# Mutating a nanobody against HypA

The target was the bacterial hydrogenase maturation factor HypA.

Target sequence: MHELGLVFEVLNRVKGAVEENQIEPQQVAAVVLDVGEASTVVPKYMKECWPAAVDRTEYEHVDLKINELTAVVECKQCGNLYEYLNNDRKCPKCGCEKAALVTGKEFQLKEILLYDD

Starting nanobody, numbered sequentially along the chain: EVQLVESGGGLVQPGGSLRLSCAASGRTFSINTMAWYRQAPGKGRELVAGIGSNIPTRYADSVKGRFTISRDNAKNTLYLQMNSLRPEDTAVYYCAAKNGIMFSDGAYDPSNMDYWGQGTLVTVSS

Folding the sequences together gives this model.
Amino acid sequence: MHELGLVFEVLNRVKGAVEENQIEPQQVAAVVLDVGEASTVVPKYMKECWPAAVDRTEYEHVDLKINELTAVVECKQCGNLYEYLNNDRKCPKCGCEKAALVTGKEFQLKEILLYDD
Amino acid sequence: EVQLVESGGGLVQPGGSLRLSCAASGRTFSINTMAWYRQAPGKGRELVAGIGSNIPTRYADSVKGRFTISRDNAKNTLYLQMNSLRPEDTAVYYCAAKNGIMFSDGAYDPSNMDYWGQGTLVTVSS
Repeated sequence: MHELGLVFEVLNRVKGAVEENQIEPQQVAAVVLDVGEASTVVPKYMKECWPAAVDRTEYEHVDLKINELTAVVECKQCGNLYEYLNNDRKCPKCGCEKAALVTGKEFQLKEILLYDD
Repeated sequence: EVQLVESGGGLVQPGGSLRLSCAASGRTFSINTMAWYRQAPGKGRELVAGIGSNIPTRYADSVKGRFTISRDNAKNTLYLQMNSLRPEDTAVYYCAAKNGIMFSDGAYDPSNMDYWGQGTLVTVSS
């Protein structure tokens, strides 16, 4: 599964950052990703695959959190900027279905959350 | 828990200098991103400068070239060197810190900060 490889890559980046900052792995509470709705990444599958990446590691307790970011497009006919999926993939101003993506393809590590007890 | 205490504020003439300090205490090992904010009377809180281990140091345009943020990890202290002070720099200056590691410029949004100091007043006036 595409997402299985992605969760291993995320964990590898987390391990690197944790080591560079001299943080104990057991102090990590969660990993937060930004995922755009126009990306190929499916948040549900990422969350389903996450246990496989962290199982039997020092990060087994770590939660995966995903911020789903909206896709904003520009209408090719009238230039109107609109939220693609929230408008059923049609320009709310002129009805055109042809649009160019402006934002919404994010797939990035946003932050690593630590316990603050 | 982390506690932040600012010091070094006061009254200074235009063109003068001040150095603000922010002493962090408690569980400081988890603090990787810190910043200075300021709030003038009747205005919102704005970023002055921020520093983090995994994101670039950032300055507000209004203070670039005049202010320098720095951090002494051995003393758990954040500094703001303020030179060429102007009356518009008059504000309460707040130290803030984020628990965890941030990877984006959104780190300096005040809503992402977990700990805040009580503030220190800087007045720039003749």

All structures and mutational effects described here were inferred from computational predictions, and none was measured.

## Variant 1: F103E/S104A

The double mutation F103E/S104A lowered predicted affinity sharply. In the starting design, F103 of the binder's CDR3 lay against target A17 and the strand from L109 to I112, with a backbone hydrogen bond to K110. Binder S104 only grazed that lysine. The variant could not be placed reliably on the target. Putting a carboxylate on a partly nonpolar surface was a plausible cause, although the mutations were not separated. The starting design remained the incumbent.

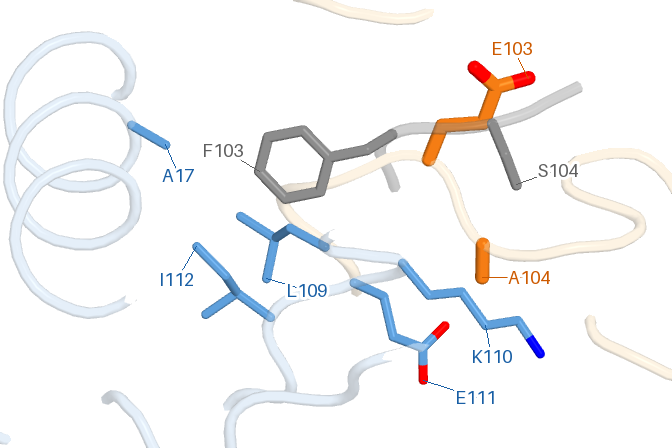
F103E/S104A overlaid on the earlier pose near target A17 and L109 to I112, with old side chains gray, new ones orange and target residues blue. Here and below, any dashes link polar atoms that lie close in one sampled model; only those that persist from model to model count as bonds in the text.

## Variant 2: F29H/M102K

F29H/M102K was predicted to diminish binding greatly and was discarded. Binder F29, in CDR1, had rested against target Q27, and binder M102, in CDR3, against target E111. A lysine might have been expected to pair with that glutamate, but no dependable binding mode emerged. Both mutations made hydrophobic side chains more polar, and either could have caused the loss.

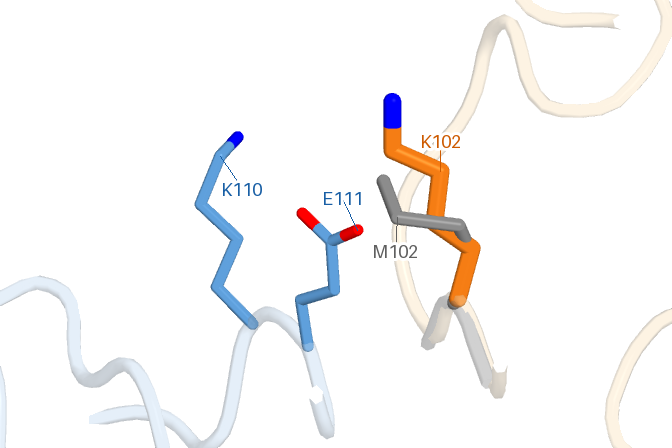
M102K beside target K110 and E111.

## Variant 3: N99E/F103P

With N99E/F103P, predicted affinity fell far below the incumbent's. Binder N99, in CDR3, had formed a hydrogen bond to the backbone of target L114, while binder F103 had paired its backbone with target K110. The new geometry was uncertain. Proline lacks both an aromatic ring and a backbone NH, and glutamate added negative charge near the target's acidic C terminus, so each was a possible liability.

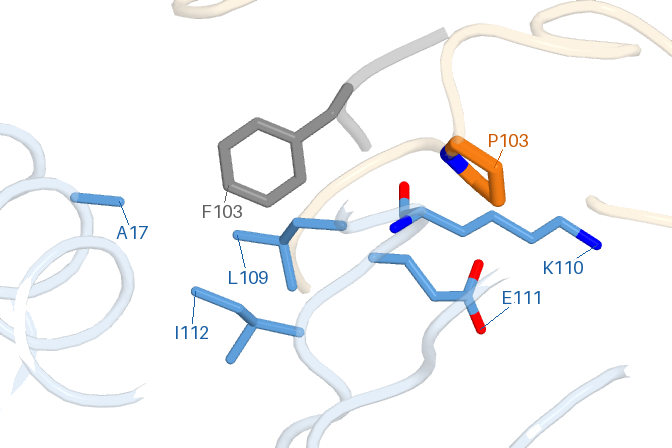
F103P overlaid on the earlier pose, with target A17 and L109 to I112.

## Variant 4: G100L

G100L gave a much lower predicted affinity and was not kept. Binder G100, in CDR3, had made only glancing contact with target I112 and L114. Leucine would ordinarily suit such neighbors, yet the variant had no well-defined placement. The loop may have needed glycine's small size or backbone freedom to lie alongside the target strand.

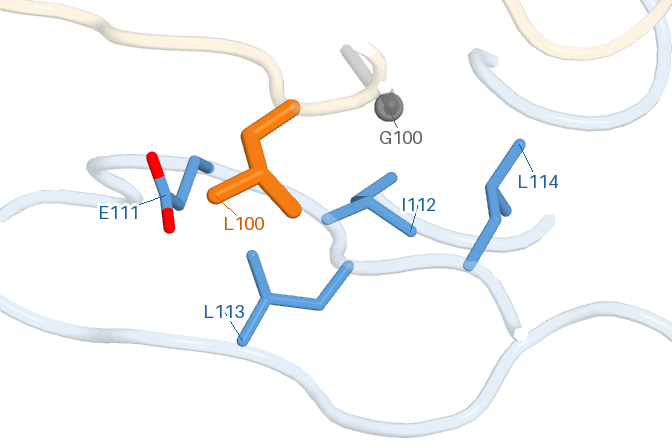
G100L overlaid on the earlier pose beside target E111 to L114.

## Variant 5: G100M

The mutation G100M was predicted to weaken binding severely, leaving the incumbent unchanged. Methionine is unbranched and more adaptable than leucine, but it too yielded no reliable complex when put where glycine had skimmed target I112 and L114. This suggested that the difficulty went beyond leucine's particular shape.

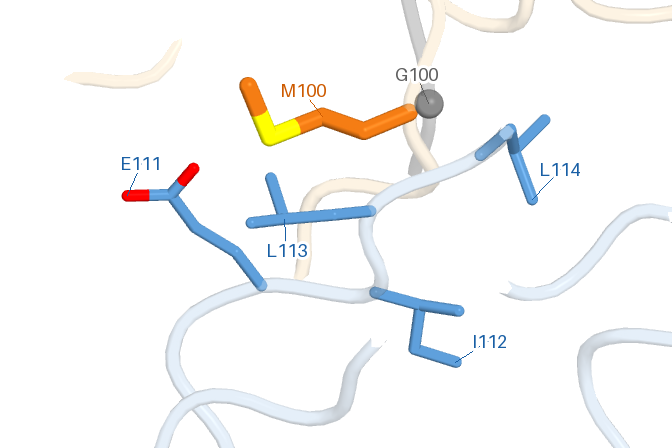
G100M alongside target E111 to L114.

## Variant 6: S30N

S30N left predicted affinity essentially unchanged. Binder S30, in CDR1, had just reached target L114, and asparagine made fuller contact with it. A polar amide probably gained little from lying against a hydrocarbon side chain, and the incumbent was retained.

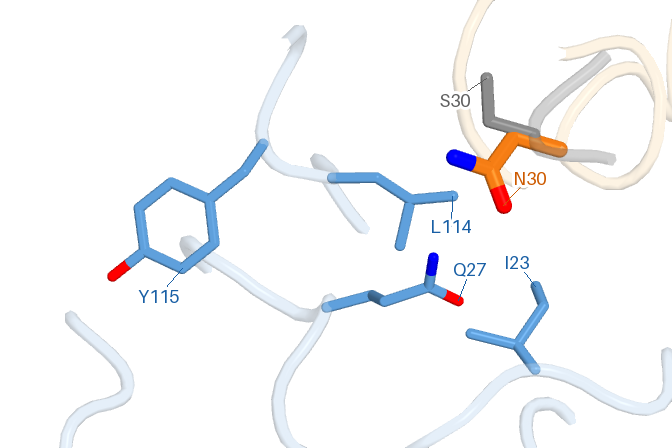
S30N with target I23, Q27, L114 and Y115.

## Variant 7: S30G

S30G raised predicted affinity, and the variant became the incumbent. Glycine kept the faint contact with target L114 and also brushed target I23, while binder N32 came to rest against target N21. Since glycine itself offered so little surface, the benefit may have come from letting CDR1 settle differently against the target.

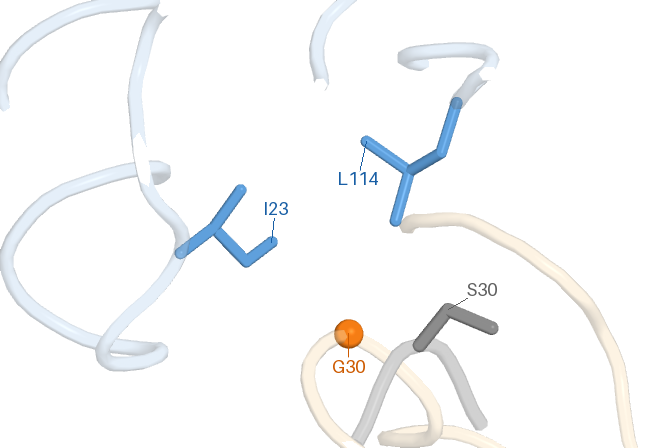
S30G near target I23 and L114.

## Variant 8: N54E

N54E was predicted to boost binding and was carried forward with S30G. At this CDR2 position, glutamate preserved the hydrogen bond that asparagine had made to target N21. It also brought a negative charge close to target E20, which would normally be unfavorable. Elsewhere, binder F103 gained contact with target R13. A small shift across the helix may have helped, but the local contacts did not explain the gain.

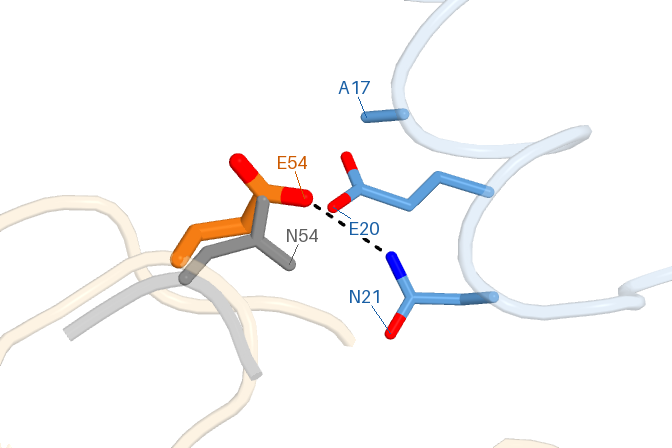
N54E beside target A17, E20 and N21.

## Variant 9: R27Y

Predicted affinity was lower with R27Y, and the incumbent stood. Binder R27, in CDR1, had formed a salt bridge with target D117 in the starting design and still lay against it in the incumbent. Tyrosine contacted target D116 and D117 and hydrogen-bonded to target Q27, while binder F29 reached target I23.

However, binder N32 lost its packing against target N21, and binder Y115 lost a hydrogen bond to target D116. These losses, with the removal of positive charge near the acidic tail, may have outweighed the new contacts.

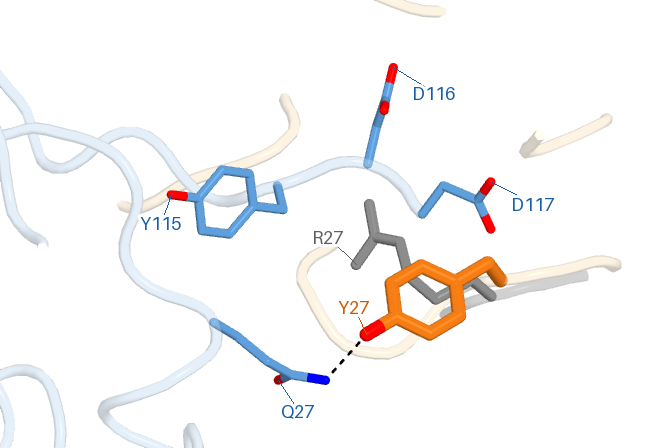
R27Y with target Q27, Y115, D116 and D117.

## Variant 10: G100F

G100F caused a large drop in predicted affinity and was rejected. An aromatic ring might have enlarged glycine's slight contact with target I112 and L114, but the binder could no longer be positioned with confidence. As with leucine and methionine, crowding or a strained loop was the likely reason.

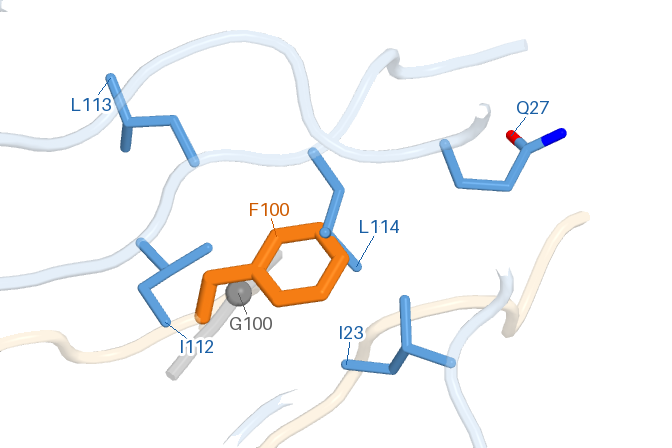
G100F overlaid on the earlier pose, with target I23, Q27 and I112 to L114.

## Variant 11: R27Y/N99R

The combination R27Y/N99R gave higher predicted affinity, and both mutations entered the incumbent. Binder Y27 made the same contacts as in variant 9, with the same gains and losses elsewhere. At binder position 99, asparagine's hydrogen bond to the backbone of target L114 gave way to an arginine that lay along L114 and formed a salt bridge with target D116.

Because R27Y alone had been unfavorable in the same background, the improvement pointed to N99R. Arginine plausibly suited the site by offering an aliphatic stem to the leucine and restoring positive charge near the acidic tail. N99R was not tested without the tyrosine.

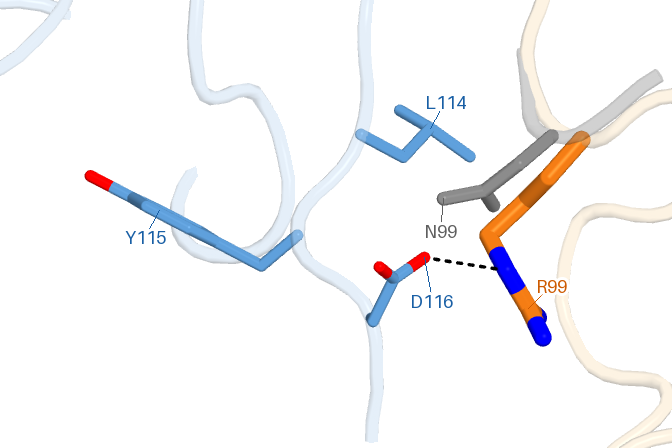
N99R beside target L114, Y115 and D116.

## Variant 12: I101Y

I101Y was predicted to diminish binding drastically and was set aside. Binder I101, in CDR3, had nestled between helix and strand among target A17, N21, I23 and I112, its backbone hydrogen-bonded to that of I112. The variant gave no trustworthy arrangement of the chains. Tyrosine was probably too large or too polar for this mostly hydrophobic recess.

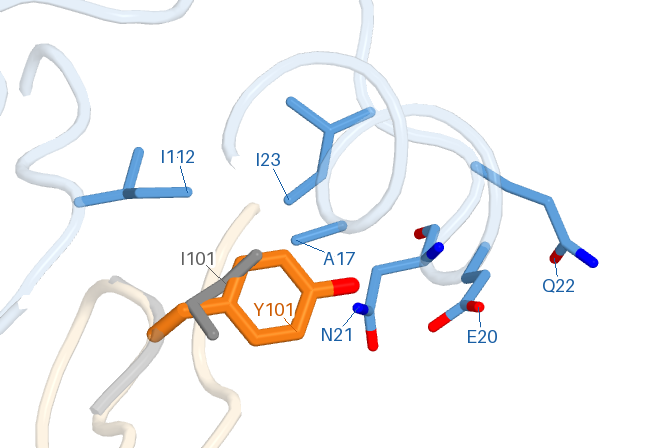
I101Y overlaid on the earlier pose among target A17, E20 to I23 and I112.

## Variant 13: S53N

S53N lowered predicted affinity, so serine was kept. At this CDR2 position, asparagine retained serine's hydrogen bond to target N21 and added packing against it. Across the interface, however, target D116 lost both its contact with binder Y27 and its salt bridge with binder R99. The larger side chain may have nudged the nanobody enough to trade a distant interaction for a lesser local one.

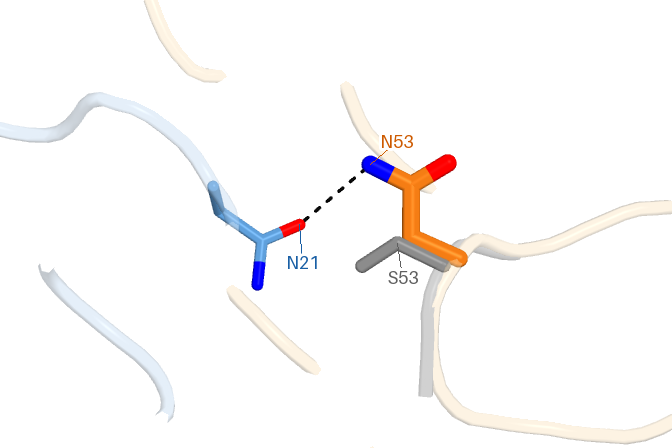
S53N next to target N21.

## Variant 14: F103Y

With F103Y, predicted affinity was lower than the incumbent's, and the mutation was dropped. Tyrosine preserved the contacts with target L109, K110 and I112, including the backbone hydrogen bond to K110, but lost phenylalanine's contact with target A17. The added hydroxyl apparently kept the ring from engaging helix and strand together.

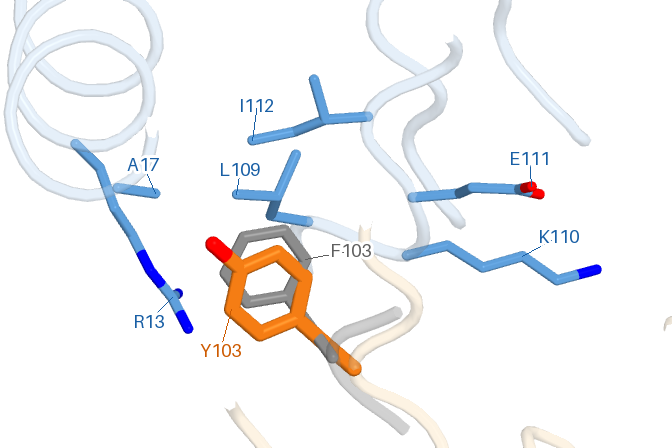
F103Y with target R13, A17 and L109 to I112.

## Variant 15: G100L

G100L, introduced this time into the current incumbent, again gave far lower predicted affinity and was rejected. Glycine's light touch on target I112 and L114 was replaced by a complex too uncertain to interpret. The intervening mutations had evidently not relaxed the constraint on this part of CDR3.

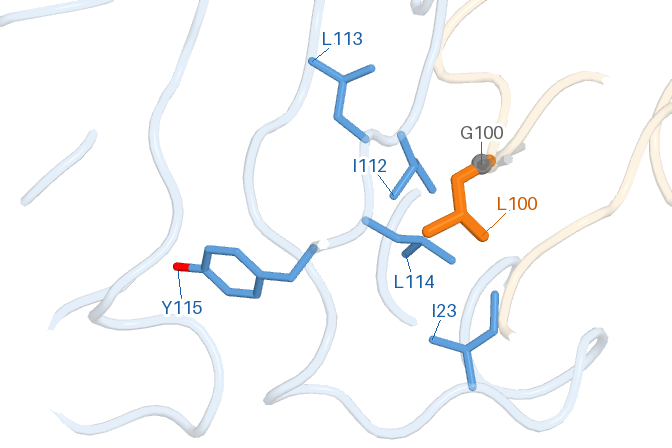
G100L overlaid on the earlier pose near target I23 and I112 to Y115.

## Variant 16: Y27F

Y27F reduced predicted affinity steeply, and tyrosine stayed. Binder Y27 had hydrogen-bonded to target Q27 and leaned on target D116 and D117, whereas phenylalanine merely grazed D117. Binder R99 also lost its hold on target L114 and D116, and binder N32 lost a hydrogen bond to target N21. Since only a hydroxyl had been removed, that group may have helped to orient the ring and the surrounding loops.

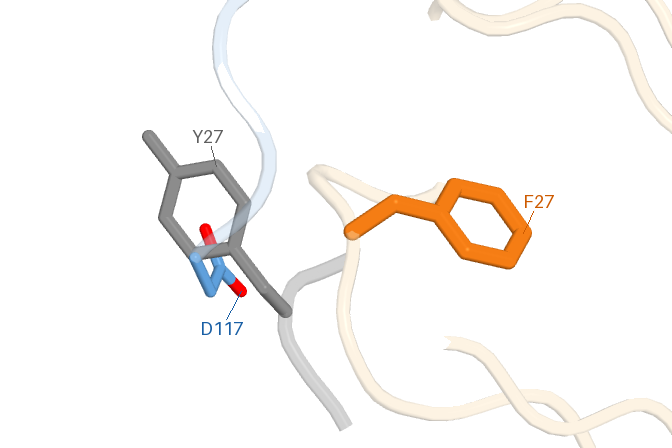
Y27F near target D117, with the earlier binder overlaid on the new pose.

## Variant 17: I101L

I101L was predicted to boost binding, and the variant became the incumbent. Leucine touched the same target residues as isoleucine, namely A17, N21, I23 and I112, and kept the backbone hydrogen bond to I112. The contacts alone therefore did not account for the gain. Moving the side chain's branch point may have improved the fit without adding the bulk or polarity of tyrosine.

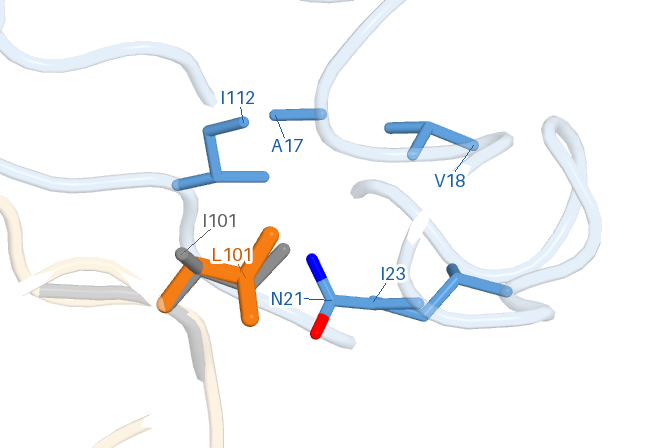
I101L among target A17, V18, N21, I23 and I112.

## Variant 18: S53N/S104D

S53N/S104D had lower predicted affinity and did not displace the incumbent. Binder N53 again kept the hydrogen bond to target N21 and added packing. Binder D104 turned serine's marginal contact with target K110 into a salt bridge, but also approached the like charge of target D34. Repulsion may have offset the new ion pair, although S53N had been unfavorable alone and the effect of S104D could not be isolated.

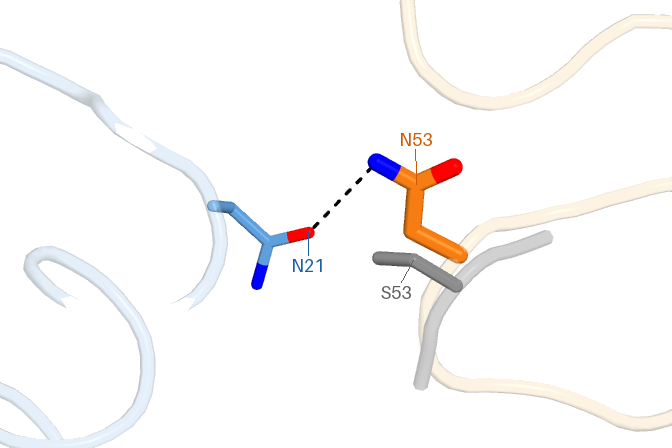
S53N beside target N21.

## The resulting design

The best design was variant 17, which carried R27Y/S30G/N54E/N99R/I101L. Its predicted affinity was far higher than that of the starting nanobody, and its interface was modelled with confidence.

Final sequence: EVQLVESGGGLVQPGGSLRLSCAASGYTFGINTMAWYRQAPGKGRELVAGIGSEIPTRYADSVKGRFTISRDNAKNTLYLQMNSLRPEDTAVYYCAAKRGLMFSDGAYDPSNMDYWGQGTLVTVSS

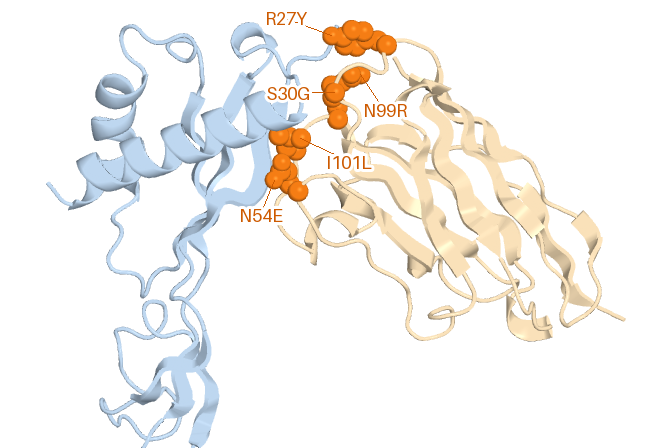
The whole final complex, with the target pale blue, the binder pale orange and the side chains that differ from the start shown as orange spheres.

## What HypA asked of a binder

The predictions favored a CDR3 that paired its backbone with target K110 and I112 and placed hydrophobic side chains between the target's strand and helix. Leucine was preferred at binder position 101 and phenylalanine at 103, with glycine retained at 100. Around this core, binder K98 and R99 formed salt bridges with target E111 and D116, respectively, and binder M102 rested against target E111.

In CDR1, the predictions favored glycine at 30 and, alongside R99, tyrosine over phenylalanine at 27. The tyrosine's exact role remained uncertain, since in the final model it kept only its contact with target D117, while binder F29 lay against target Q27. In CDR2, serine at 53 and glutamate at 54 were the preferred hydrogen-bonding partners for target N21.

The changes to avoid, by these predictions, were bulky residues at binder position 100, tyrosine at 101 or 103, and asparagine at 53. Replacing binder F29, M102 or F103 with polar residues, or F103 with proline, also looked costly, though only double mutants tested this. An extra local contact was a poor guide to predicted affinity, particularly when it came at the expense of contacts with the target's acidic tail.